Interviewer: The starting design is a 73-residue minibinder against an RNA 2',3'-cyclic phosphodiesterase from Bacillota.

Target: MRLFIAIPVSPAVRAALLHTAAQMKRLGSGTFARPENLHLTLAFLGETERLAAARGALDRACEKAAPFSMAVGGLGRFGDLWWAGVEENARLEHLALEIQQTLREEGFAIERRPWKPHITLVRRWRGPDPDLCLPDTAMSVEWVSLLKSERVDGRLVYTELYRRPL

Starting design: SLEEAIKRLEERKKILREKGDYTHSQAATEYAHYAKTEVGEDGPESGMTEEEREELEKEVEKFIKYLDKFINQ

The two are predicted to dock like this:
Amino acid sequence: MRLFIAIPVSPAVRAALLHTAAQMKRLGSGTFARPENLHLTLAFLGETERLAAARGALDRACEKAAPFSMAVGGLGRFGDLWWAGVEENARLEHLALEIQQTLREEGFAIERRPWKPHITLVRRWRGPDPDLCLPDTAMSVEWVSLLKSERVDGRLVYTELYRRPL
Amino acid sequence: SLEEAIKRLEERKKILREKGDYTHSQAATEYAHYAKTEVGEDGPESGMTEEEREELEKEVEKFIKYLDKFINQ
């Protein structure tokens, strides 16, 4: 299984990101993230069958956590991959670092630092750089998800195998 | 080949990490995760056409060229 840990976006953030994606689709083309696939990745676990270890790491990392607010806004890129940003947030950063640390303690090959939060909107972007404003949209972070990545009928599908409430 | 391109991407990830460019090492990690998901877990049963494999290989190579800007300066 190809596993990762992520925060799914709220309905309000999803709506804002889809609105921006629709504007981008008028300017160019690419492989856009499906609405149900919009997420903020906290860690990539790689190819593994160690589901119980991943769940245990999440449980430990989140034991003292509580729900918090974060703001999604701004556009950035890595080459032809465009993403929505996340406003600087100490609680988000601490949660991500705790999850990454507990995963490393379980023997997963997790990169140590620094981590840049982002939500991928489109890959293989072809067209002019989008000169678009993505205003900040707040959301509550209430849980983290353990997800399986797979290709099903030519589509990228994320299956939630576990969720850990904060 | 696509597998060779993915291997070169993993090499760039390591180089960027060693140089302390954790942002682009993170980007490489995400791209490798995505590319490996597209290839699939079952080898010959992956379901990718030759055309799809060639397009993904080109995408990975293009991203390697992007990363090389930060490795070479």

How does the binder sit?

Designer: Every structure and binding effect here is a computer prediction, not a measurement. The binder's second helix lies across the target, touching target Phe78 near one end, Phe44 in the middle and Leu156 near the other end. The third helix runs past target Asp80 and Arg124, while the first reaches target Glu111.

Interviewer: What does Val39→Ala do in the binder's second helix?

Designer: It scores far above the start and is carried forward. Neither side chain keeps in contact with the target. Elsewhere, binder Glu30 gains a salt bridge to target Arg123. The smaller, helix-friendly alanine may let the binder settle differently, but that is an inference.

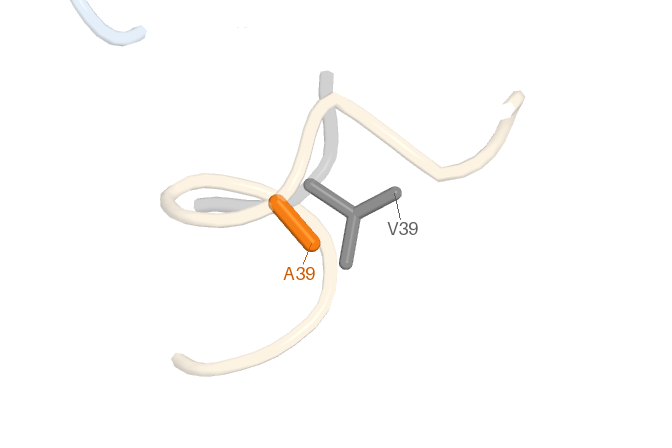
Val39→Ala, with the old side chain gray and the new one orange; target residues, blue in close-ups, are too distant to appear here. Dashes in these pictures mark polar contacts in a single prediction; the discussion ignores those that don't recur across predictions.

Interviewer: And Gln26→Tyr, earlier in that helix?

Designer: That variant scores far below the best design so far. Glutamine rests against target Lys116 and hydrogen-bonds to its backbone. Tyrosine leans on target Phe44 instead, and aromatic packing seems a poor exchange for that precise polar fit.

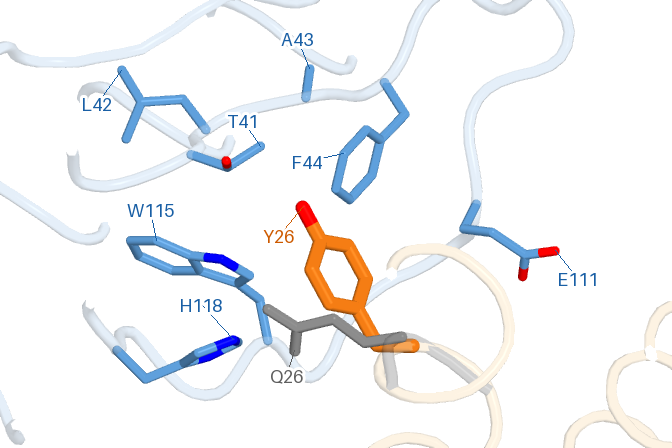
Gln26→Tyr, with target residues including Phe44, Trp115 and His118.

Interviewer: How does Glu55→Asp fare in the third helix?

Designer: It scores about level, so glutamate stays. Either acid only grazes target Arg124, which suggests that length matters little. The backbone of binder Gly47 picks up a hydrogen bond to target Arg151, without evident benefit.

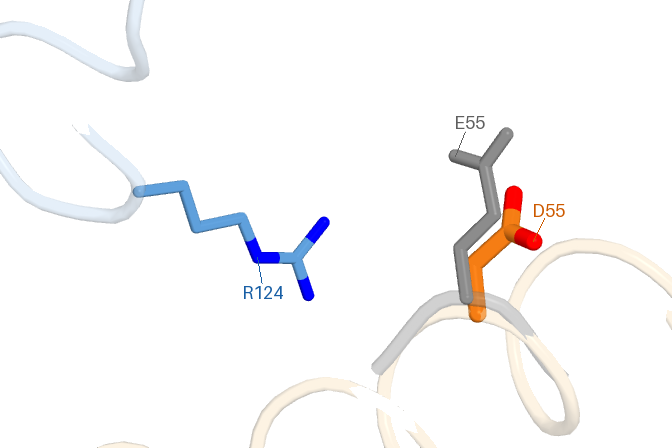
Glu55→Asp beside target Arg124.

Interviewer: What about Arg17→Leu in the first helix?

Designer: The result is essentially unchanged, and arginine is kept. In the best design so far it just brushes target Glu111, whereas leucine lies against both Glu111 and Arg113. Binder Thr29 also gains a hydrogen bond to target Arg113, but the added contact brings no advantage.

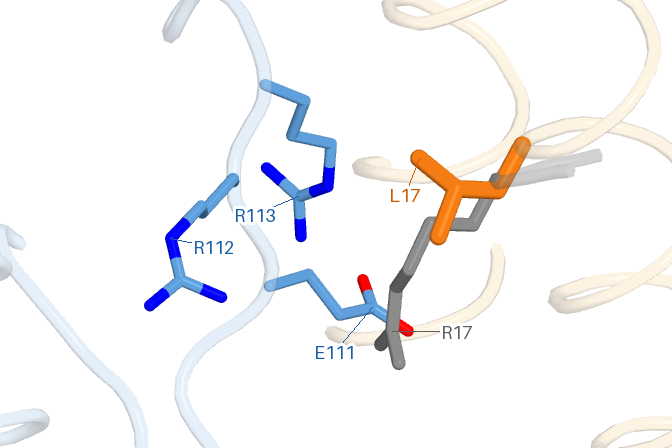
Arg17→Leu with target Glu111, Arg112 and Arg113.

Interviewer: What happens with Ala27→Gly in the second helix?

Designer: It scores far below the best design so far. Alanine's methyl group sits against target Phe78, and without it the binder cannot be placed reliably. Glycine removes that nonpolar contact and also tends to loosen helices, so either effect could be responsible.

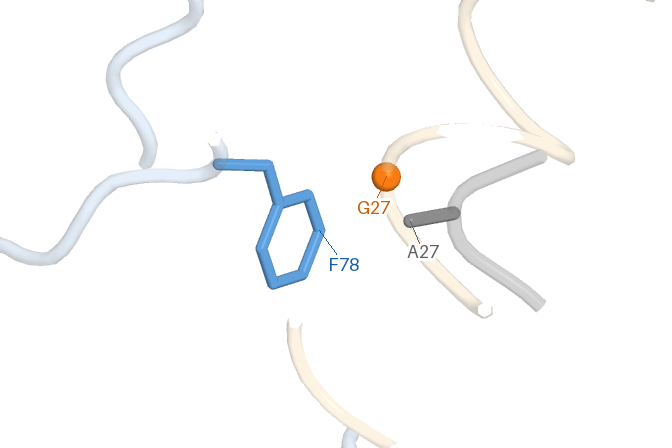
Ala27→Gly next to target Phe78.

Interviewer: And His33→Glu, further along?

Designer: The two versions score about the same, so histidine remains. It nestles among target Arg2, Phe4, Phe44 and Ser149, hydrogen-bonding to the serine. Glutamate keeps the Phe44 contact and forms a salt bridge with Arg2, while binder Glu30 loses its bridge to target Arg123. The gains and losses plausibly cancel.

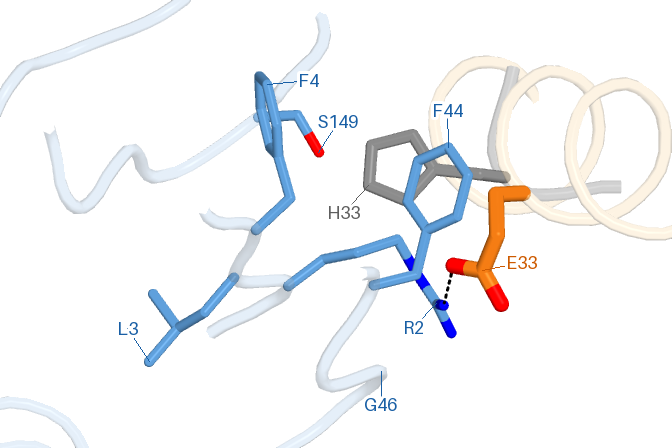
His33→Glu among target residues including Arg2, Phe4, Phe44 and Ser149.

Interviewer: How does Thr29→Glu do, a helical turn earlier?

Designer: This one scores above the best design so far and takes its place. Threonine touches target Phe44. Glutamate preserves that contact and reaches target Arg113 to form a salt bridge. Its carbon chain probably suits the aromatic ring while its charged tip suits the arginine.

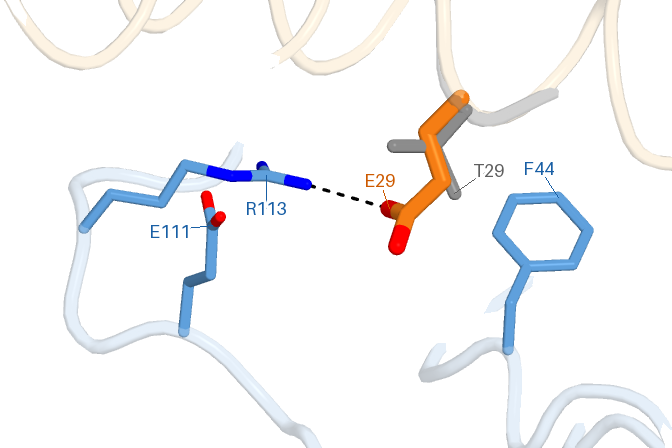
Thr29→Glu with target Phe44, Glu111 and Arg113.

Interviewer: With Ala39 and Glu29 in the binder, what does His33→Lys do?

Designer: Lysine scores far below histidine. The fit among target Arg2, Phe4, Phe44 and Ser149 gives way to an uncertain binding arrangement. Since glutamate is tolerated here, losing the ring is unlikely to be the whole reason. Repulsion between lysine and target Arg2 is a reasonable guess.

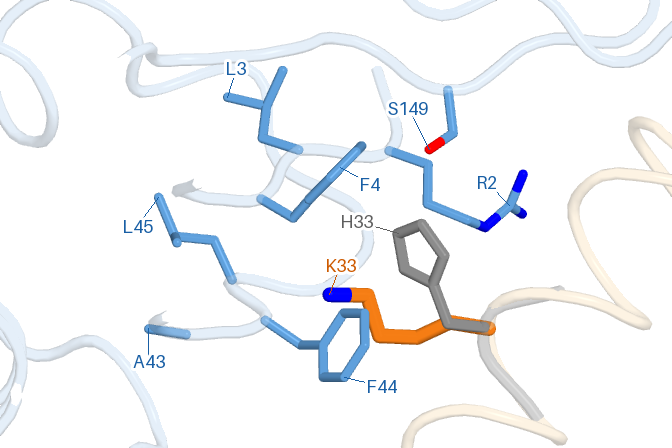
His33→Lys, overlaid on the earlier design's pose, near target Arg2, Phe4, Phe44 and Ser149.

Interviewer: What about Glu55→Trp in the third helix?

Designer: It scores below the best design so far. Tryptophan lies against target Arg124, which glutamate hardly reaches. Binder Lys13 gains a salt bridge to target Glu111, and binder Gln26 meets target Trp115. However, binder Arg17 and Tyr31 lose their packing against target Glu111 and Leu81, respectively. The bulky ring may shift the interface at a net cost.

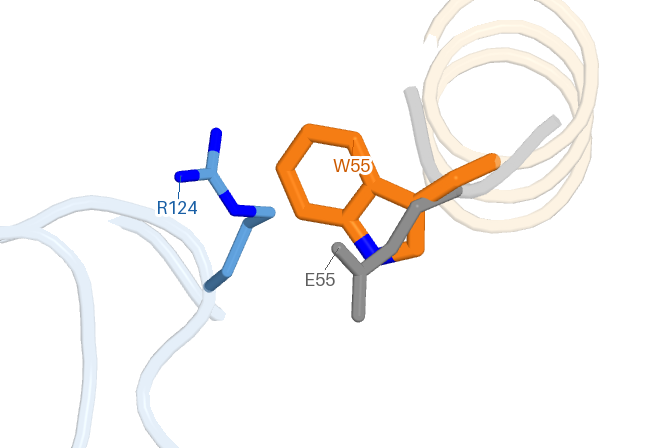
Glu55→Trp beside target Arg124.

Interviewer: And Glu29→Ile in the second helix?

Designer: Isoleucine scores far below glutamate, which stays. Glutamate touches target Phe44 and pairs with Arg113, while the variant has no dependable placement. Losing the salt bridge may not explain everything, because threonine also lacks it and still docks. A larger, wholly nonpolar branched side chain may fit poorly beside the arginine.

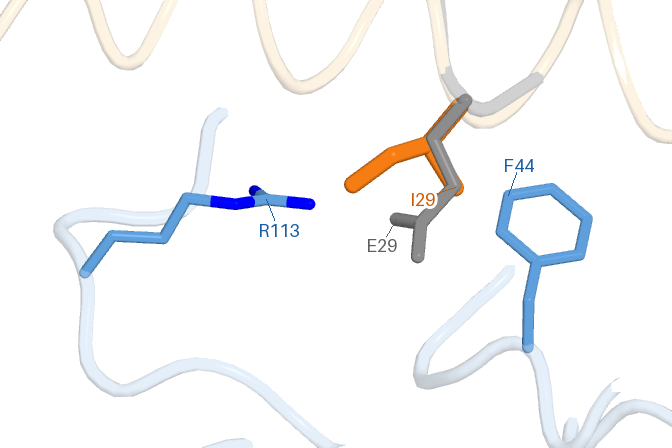
Glu29→Ile, overlaid on the earlier design's pose, with target Phe44 and Arg113.

Interviewer: How does Lys36→Thr fare, late in the same helix?

Designer: The variant scores below the best design so far. Both side chains rest against target Arg2. Removing a positive charge beside an arginine might be expected to help, and the contacts do not explain the drop.

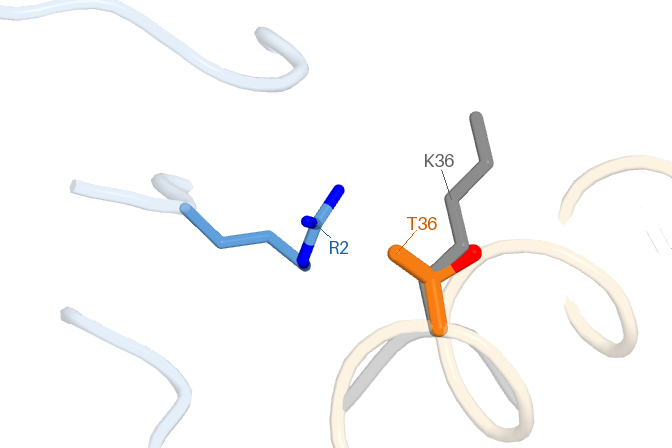
Lys36→Thr beside target Arg2.

Interviewer: What does the neighboring substitution, Thr37→Arg, do?

Designer: It scores far below the best design so far. Threonine fits against Ser149, Glu150 and Leu156 on the target's strands. With arginine, the prediction settles on no trustworthy complex. A long, charged side chain may simply lack room where a compact one fits.

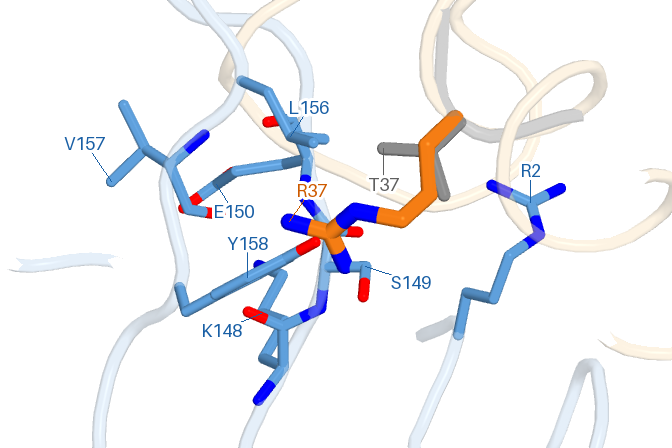
Thr37→Arg, overlaid on the earlier design's pose, near target Arg2, Ser149, Glu150 and Leu156.

Interviewer: And Lys62→Asp in the third helix?

Designer: Aspartate scores above lysine and is carried forward with Ala39 and Glu29. Lysine forms a salt bridge with target Asp80, whereas aspartate pairs with target Arg124 and Arg126. Binder Tyr31 also gains contact with target Arg123. Both charges find partners, but this arginine-rich patch appears better served by an acid.

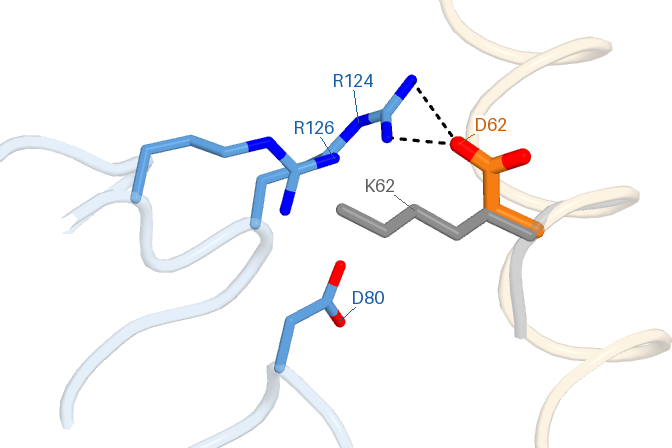
Lys62→Asp with target Asp80, Arg124 and Arg126.

Interviewer: What comes of Lys7→Arg in the first helix?

Designer: It scores on a par with the best design so far and is not kept. Neither residue has a lasting contact with the target, and the charge is the same, so the interface presumably feels little difference.

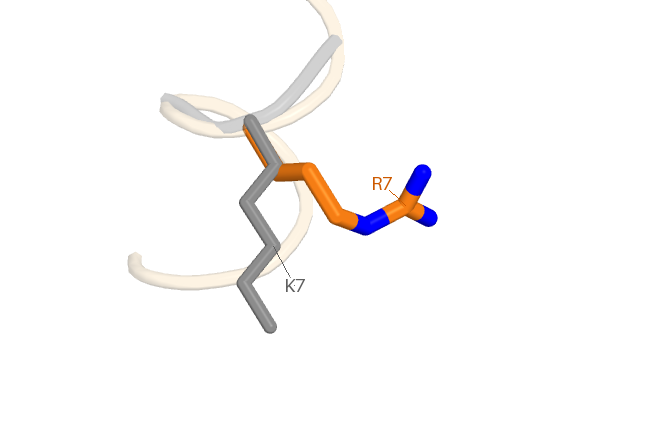
Lys7→Arg, with no target residue near enough to draw.

Interviewer: How about Ser25→Ala in the second helix?

Designer: There is little change, so serine stays. It skims target Glu111 and Arg113, while alanine makes no consistent contact. Binder Arg17 loses its salt bridge to target Glu111, and binder Gln26 and Glu30 lose packing against target Arg113 and His118, respectively. Those particular contacts seem dispensable in this setting.

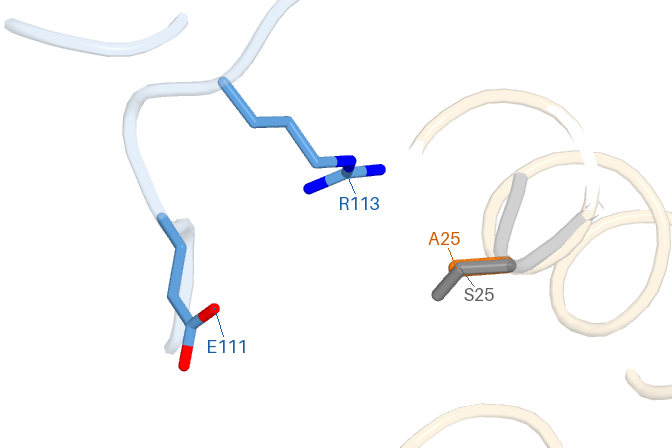
Ser25→Ala with target Glu111 and Arg113.

Interviewer: And Gln26→Lys, one residue along?

Designer: That substitution scores far below the best design so far, so glutamine is kept. Glutamine lies against target Arg113 and Lys116 and hydrogen-bonds to the Lys116 backbone, whereas lysine leaves the binder's position on the target in doubt. Tyrosine also does poorly here, which suggests that glutamine's fit to that backbone is hard to replace. A positive charge beside two basic target residues may add to the cost.

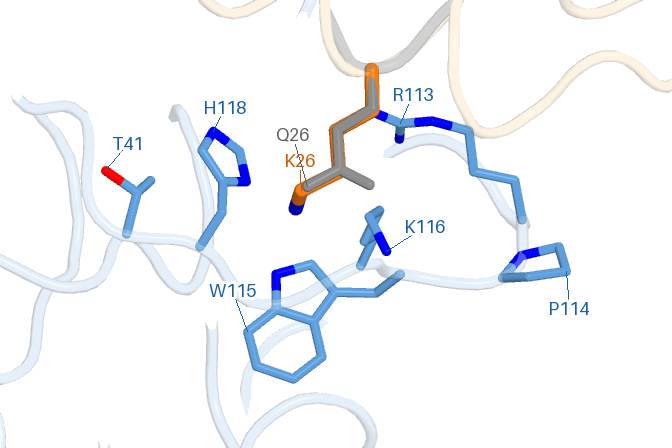
Gln26→Lys, overlaid on the earlier design's pose, near target Arg113, Trp115, Lys116 and His118.

Interviewer: Which design is best overall?

Designer: The one carrying Thr29→Glu + Val39→Ala + Lys62→Asp. It scores far above the start, and its interface is predicted with confidence.

Final design: SLEEAIKRLEERKKILREKGDYTHSQAAEEYAHYAKTEAGEDGPESGMTEEEREELEKEVEDFIKYLDKFINQ

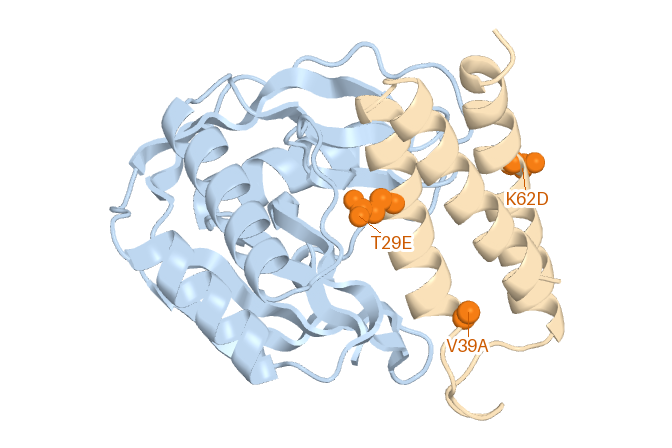
The whole final complex, with the target pale blue, the binder pale orange and the side chains that differ from the start as orange spheres.

Interviewer: What does this target want from a binder?

Designer: The predictions favor a closely fitted second helix, with acids placed where target arginines can reach them. On the binder, that means glutamine at 26 for the backbone of target Lys116, alanine at 27 against target Phe78, and compact threonine at 37 against the target's strands. Glutamate at 29 serves target Phe44 and Arg113, and aspartate at 62 serves target Arg124 and Arg126. Binder position 33 accepts histidine or glutamate, and alanine is favored over valine at 39 despite having no steady partner.

Around these, binder Glu30 bonds to target His118, Thr120 and Arg123, binder Tyr31 and Tyr34 lie against that same arginine, and binder Phe63 and Tyr66 cover target Phe78. No variant changes those positions, so their importance is inferred from the modelled structure alone.

The predictions disfavor tyrosine or lysine at binder position 26, glycine at 27, isoleucine at 29, lysine at 33 and arginine at 37, and less strongly threonine at 36 and tryptophan at 55.